Editing a minibinder against a YbjN domain-containing protein

The target is a YbjN domain-containing protein from Acidimicrobiaceae.

Target sequence: MSRSQLGDVVAAYLVNRPWGVQQVADATYAIEVHGEHGQWQSYLTVREDEQQVLVHAILPFRIPFDRRAEVALYLTRANYGLVIGNFEFDLDDGEVRFKTAIDVEGAALTEALVDHLVIAGAVTTDRYLPGIHAVVEGATAREAIAVVEGEQGQEL

Starting binder sequence: SREKYILRLLPFKQNGQYVVLGIDIEQNAMYVVRIPKSKVPPGMSDDEILDLGADKIDEMKAQ

Every structure and outcome here reflects how a prediction model sees the interface, and none comes from an experiment.

The first variant changes the binder from M to F at position 30, and predicted affinity falls. In the binder's third strand, M30 rests against target W19, I31 and V33 while its backbone hydrogen-bonds to that of target E32 and H34. With F, the model cannot place the binder reliably. A rigid ring may fit poorly where a flexible chain could adapt. The starting design stays.

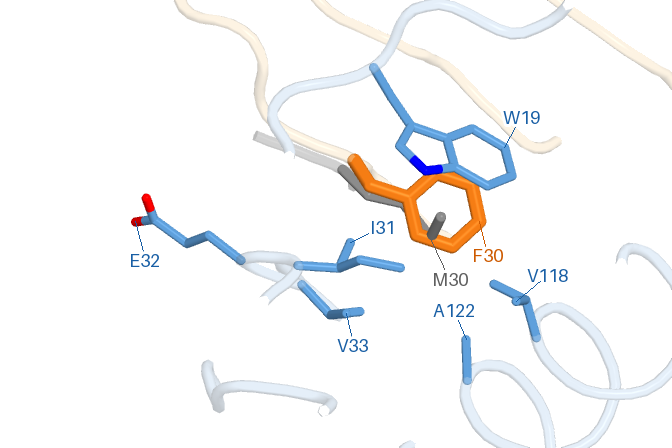
M (gray) to F (orange) at position 30, with target residues including W19, I31 and V33 in blue. In every panel, a dashed line is a polar contact in that particular model; the text follows the consensus of the predictions, so the two can differ.

Combining I to Y at position 23 with M to N at position 30 gives a better predicted binder. In the second strand, binder Y23 keeps the contacts with target P18 and W19 and also reaches G20. Binder N30 gives up target I31 and V33 but retains W19 and the strand pairing, and its amide hydrogen-bonds to the backbone of target G20 and E32. Either edit could be responsible, and both are carried forward.

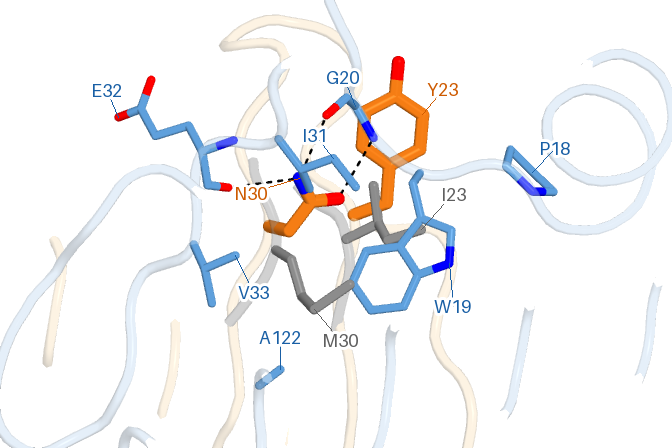
I to Y at position 23 and M to N at position 30, with target P18, W19, G20 and E32.

With R to E at position 8, in the first strand, the binder is less likely to bind, by the model. Binder R8 forms a salt bridge with target D115 but lies against the similarly charged target R17. E8 forms a salt bridge with R17 instead. The result suggests that pairing with D115 is worth more than relieving the repulsion, and R8 stays.

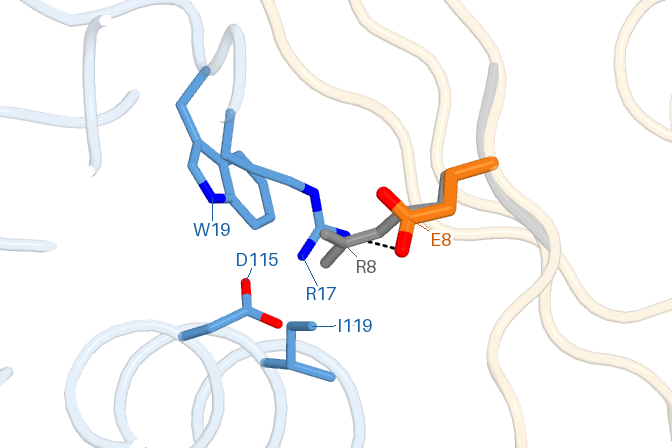
R to E at position 8, with target R17 and D115.

The next variant makes K to T at position 13, Q to Y at position 14 and V to F at position 19. Predicted affinity rises. Binder loop position 13 has no lasting target contact either way. Its neighbor Q14 touches target V123 and R127, whereas Y14 lies on target I119 and V123 and moves a hydrogen bond from the backbone of V123 to that of A120. In the second strand, binder F19 settles against target V123, which the smaller V only grazes. Better coverage of this hydrophobic surface may explain the gain, though no edit is tested alone. This becomes the best design so far.

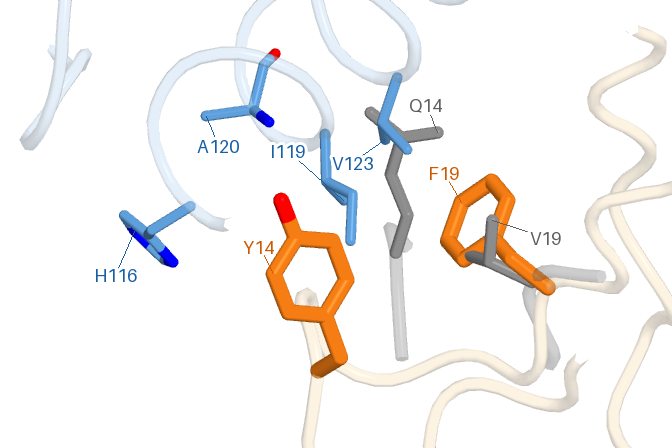
Q to Y at position 14 and V to F at position 19, the old binder overlaid on the new pose, with target I119, A120 and V123.

Changing N to D at position 28 yields a much poorer predicted binder. Binder N28, in the third strand, sits against target G20 and hydrogen-bonds to the backbone of V21, while D28 hardly reaches either. The side chains are similar in shape, but D is charged and cannot donate a hydrogen bond, which probably matters beside this backbone. The edit is dropped.

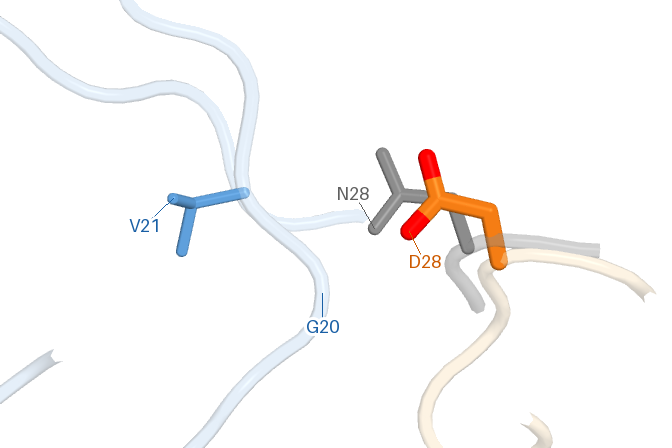
N to D at position 28, with target G20 and V21.

When L to I at position 10, Q to R at position 17 and Y to R at position 31 come together, predicted affinity falls sharply. Binder positions 10 and 31 still meet target I119 and H34, respectively. Binder position 17 loses its hydrogen bond to the backbone of target Q152 and only brushes E155. Elsewhere, binder Y14 loses its bond to target A120, and binder L21 leaves target I119. The cost cannot be assigned to one edit, and none is kept.

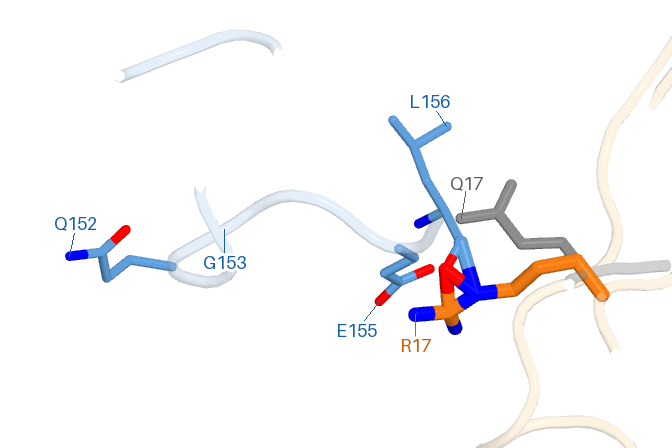
Q to R at position 17, with target Q152 and E155.

Another variant joins Y to N at position 23, N to W at position 28 and N to L at position 30. By the model, it is far less likely to bind. The original residues gather around the target loop from P18 to V21, and the variant has no dependable structure to compare. Losing the aromatic ring and both amides plausibly undoes the hold on that loop. All three edits are discarded.

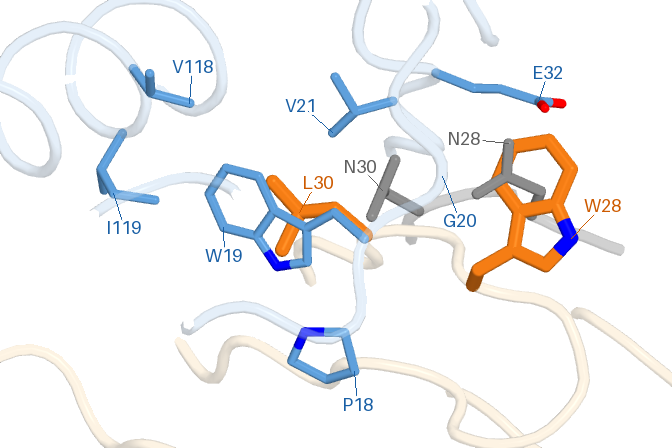
N to W at position 28 and N to L at position 30, with target W19, G20, V21 and E32.

After R to Y at position 8, predicted affinity falls steeply. Binder Y8 still leans on target R17, but a neutral ring cannot form the salt bridge with target D115, and binder Y14 also loses its bond to target A120. Again, removing the repulsion seems not to repay the lost charge pair, so R8 remains.

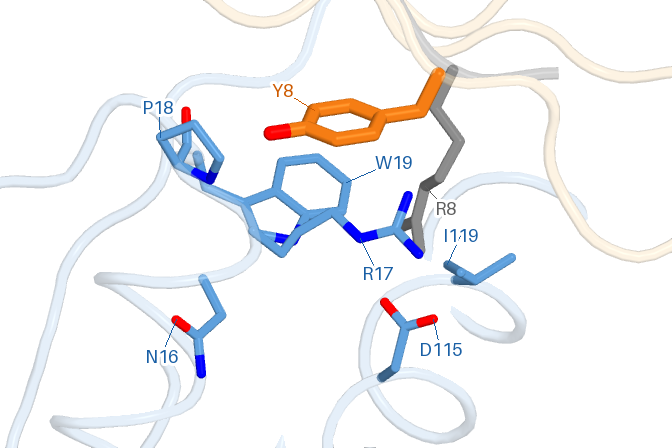
R to Y at position 8, with target R17, W19 and D115.

Together, V to I at position 33, R to Q at position 34 and M to F at position 60 make a poorer predicted binder. Binder position 33 in the third strand and position 60 in the helix remain at the fringe, near target E36. Binder Q34 keeps the backbone hydrogen bond to E36 and now rests against it. These local contacts do not explain the decline, although binder Y14 also shifts from target I119 and V123 to R127. The best design so far is unchanged.

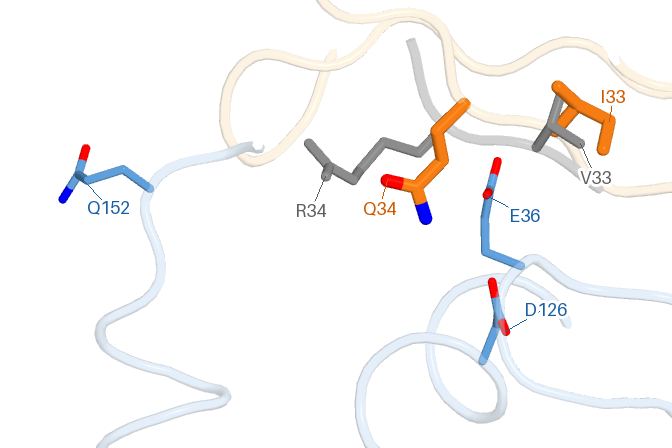
V to I at position 33 and R to Q at position 34, with target E36, D126 and Q152.

With Y to K at position 23, V to A at position 33 and R to H at position 34, predicted affinity falls. Binder K23 still touches target P18, W19 and G20, binder A33 stays marginal, and the new histidine adds a hydrogen bond to target D126. Binder Y14 again moves from the hydrophobic surface to target R127. That shift or the missing ring at position 23 may outweigh the new bond. The edits are set aside.

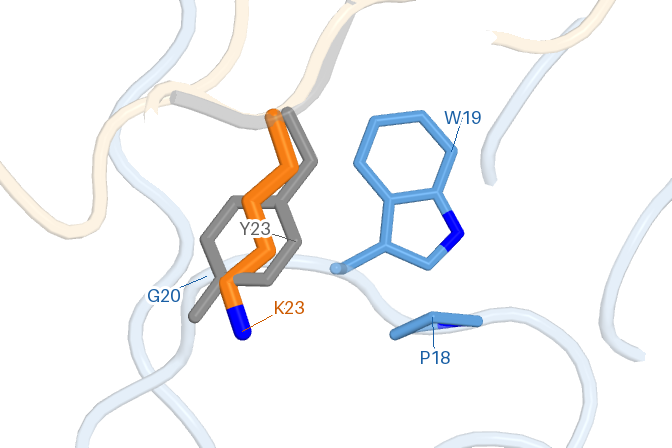
Y to K at position 23, with target P18, W19 and G20.

A single edit, Y to R at position 14, makes the design more likely to bind, by the model. Binder R14 leaves target I119, A120 and V123, lies along target R127 despite their shared charge, and hydrogen-bonds to target Q152. Binder P11 now meets target I119 and binder F12 covers both I119 and V123, though binder L21 loses I119. The loop thus seems to gain a polar anchor while keeping the hydrophobic surface covered. R14 joins the best design so far.

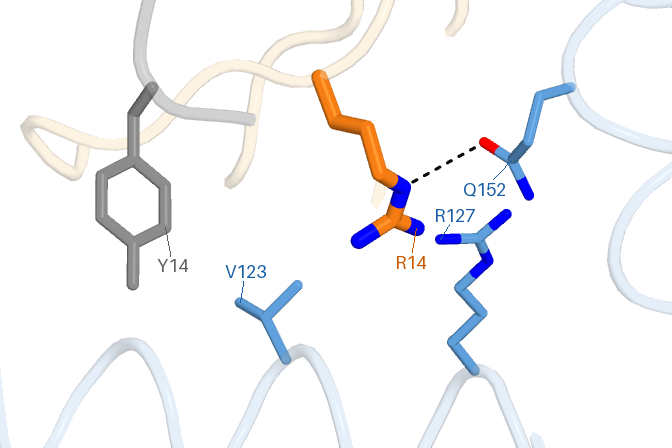
Y to R at position 14, the old binder overlaid on the new pose, with target V123, R127 and Q152.

Pairing Y to N at position 31 with R to K at position 34 produces a poorer predicted binder. The ring of binder Y31 rests on target H34, which the short N scarcely reaches. Binder R34 by now has a salt bridge with target E155, and K34 loses it despite keeping the charge. Binder Y23 also slips off target P18 and W19. Any of these losses could contribute, and neither edit is kept.

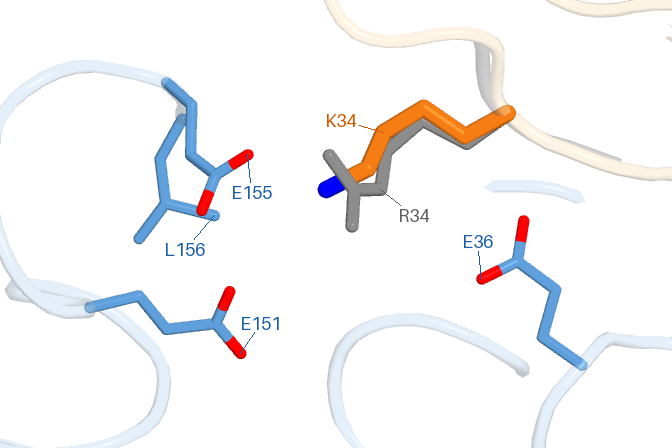
R to K at position 34, with target E36 and E155.

For R to K at position 8 with N to Q at position 30, predicted affinity falls a long way. Both edits preserve chemical character but alter reach, and the model finds no trustworthy placement for the binder. The links from binder R8 to target D115 and from binder N30 to the target backbone may depend on exact geometry, but this variant cannot separate them. It is not carried forward.

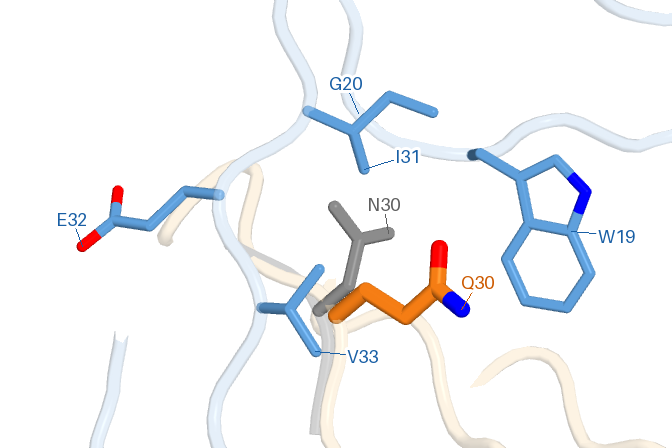
N to Q at position 30, with target W19, G20 and E32.

Changing Y to H at position 31 leaves the design less likely to bind, by the model. The smaller ring still contacts target H34. Binder Y23 loses target P18, while binder A29 and M60 gain target H34 and E36, respectively. These mixed changes offer no clear explanation, and Y31 stays.

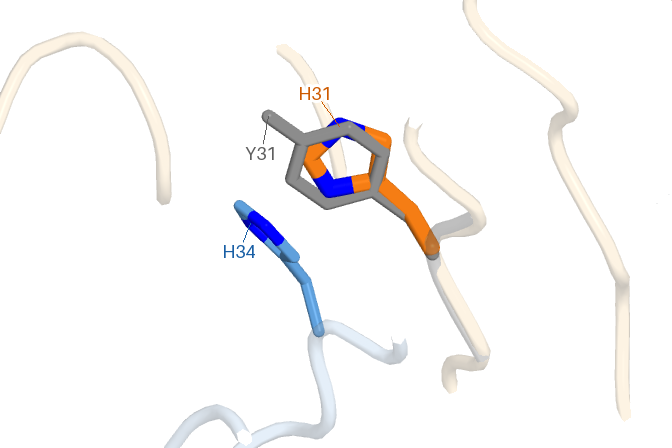
Y to H at position 31, with target H34.

On its own, R to K at position 8 gives a much poorer predicted binder. Binder K8 remains beside the positive target R17 but makes no salt bridge with target D115. Positive charge alone is apparently insufficient, and the longer reach and forked tip of arginine probably allow the pairing. R8 is retained.

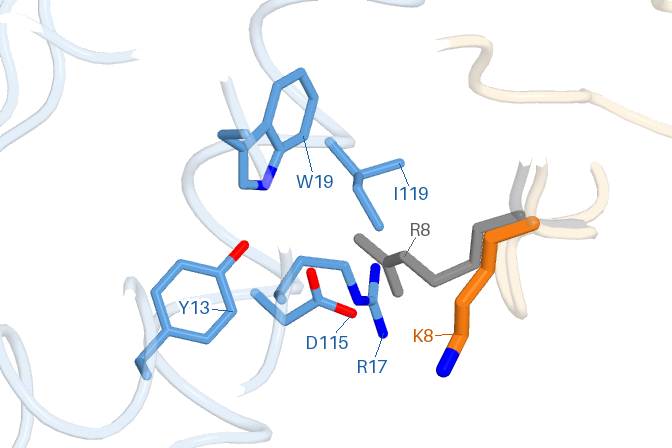
R to K at position 8, with target R17 and D115.

With N to M at position 30, restoring the starting residue, predicted affinity falls sharply. Binder M30 keeps the strand pairing and touches target W19, I31 and V118, but its side chain loses the hydrogen bonds to the backbone of target G20 and E32. This isolates the value of N30 in the best design so far and suggests that those bonds matter more than added hydrophobic contact. N30 stays.

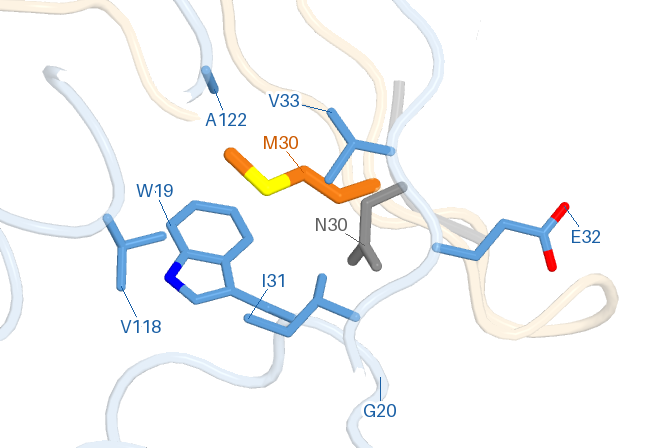
N to M at position 30, with target W19, G20, I31, E32 and V118.

The best design overall is the variant that introduces R14, and it is a far better predicted binder than the start. It carries K to T at position 13, Q to R at position 14, V to F at position 19, I to Y at position 23 and M to N at position 30.

Final binder sequence: SREKYILRLLPFTRNGQYFVLGYDIEQNANYVVRIPKSKVPPGMSDDEILDLGADKIDEMKAQ

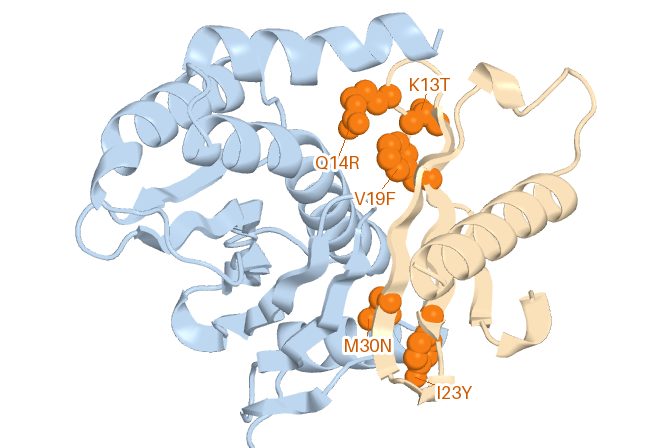
The final complex, with the target in pale blue, the binder in pale orange and side chains that differ from the start as orange spheres.

Against this target, the predictions favor a binder strand that pairs with the backbone of target E32 and H34, with asparagines at binder positions 28 and 30 to hydrogen-bond to the backbone of target G20, V21 and E32. They favor arginine at binder position 8, reaching target D115, and at position 14, reaching target Q152, even though each lies near a positive target residue.

The favored design also covers target I119 and V123 with nonpolar side chains at binder positions 10, 11, 12 and 19. It sets binder Y23 against target P18 and W19 and binder Y31 against target H34, and pairs binder R34 and K56 with target E155 and E36, respectively. Of these, only Y31 is tested alone, so the others are less certain.

The predictions argue against E, Y or K at binder position 8, an acid at position 28, larger hydrophobic residues at position 30 and a smaller ring at position 31. Even conservative edits are predicted to be costly here when they remove a well-placed hydrogen bond or salt bridge.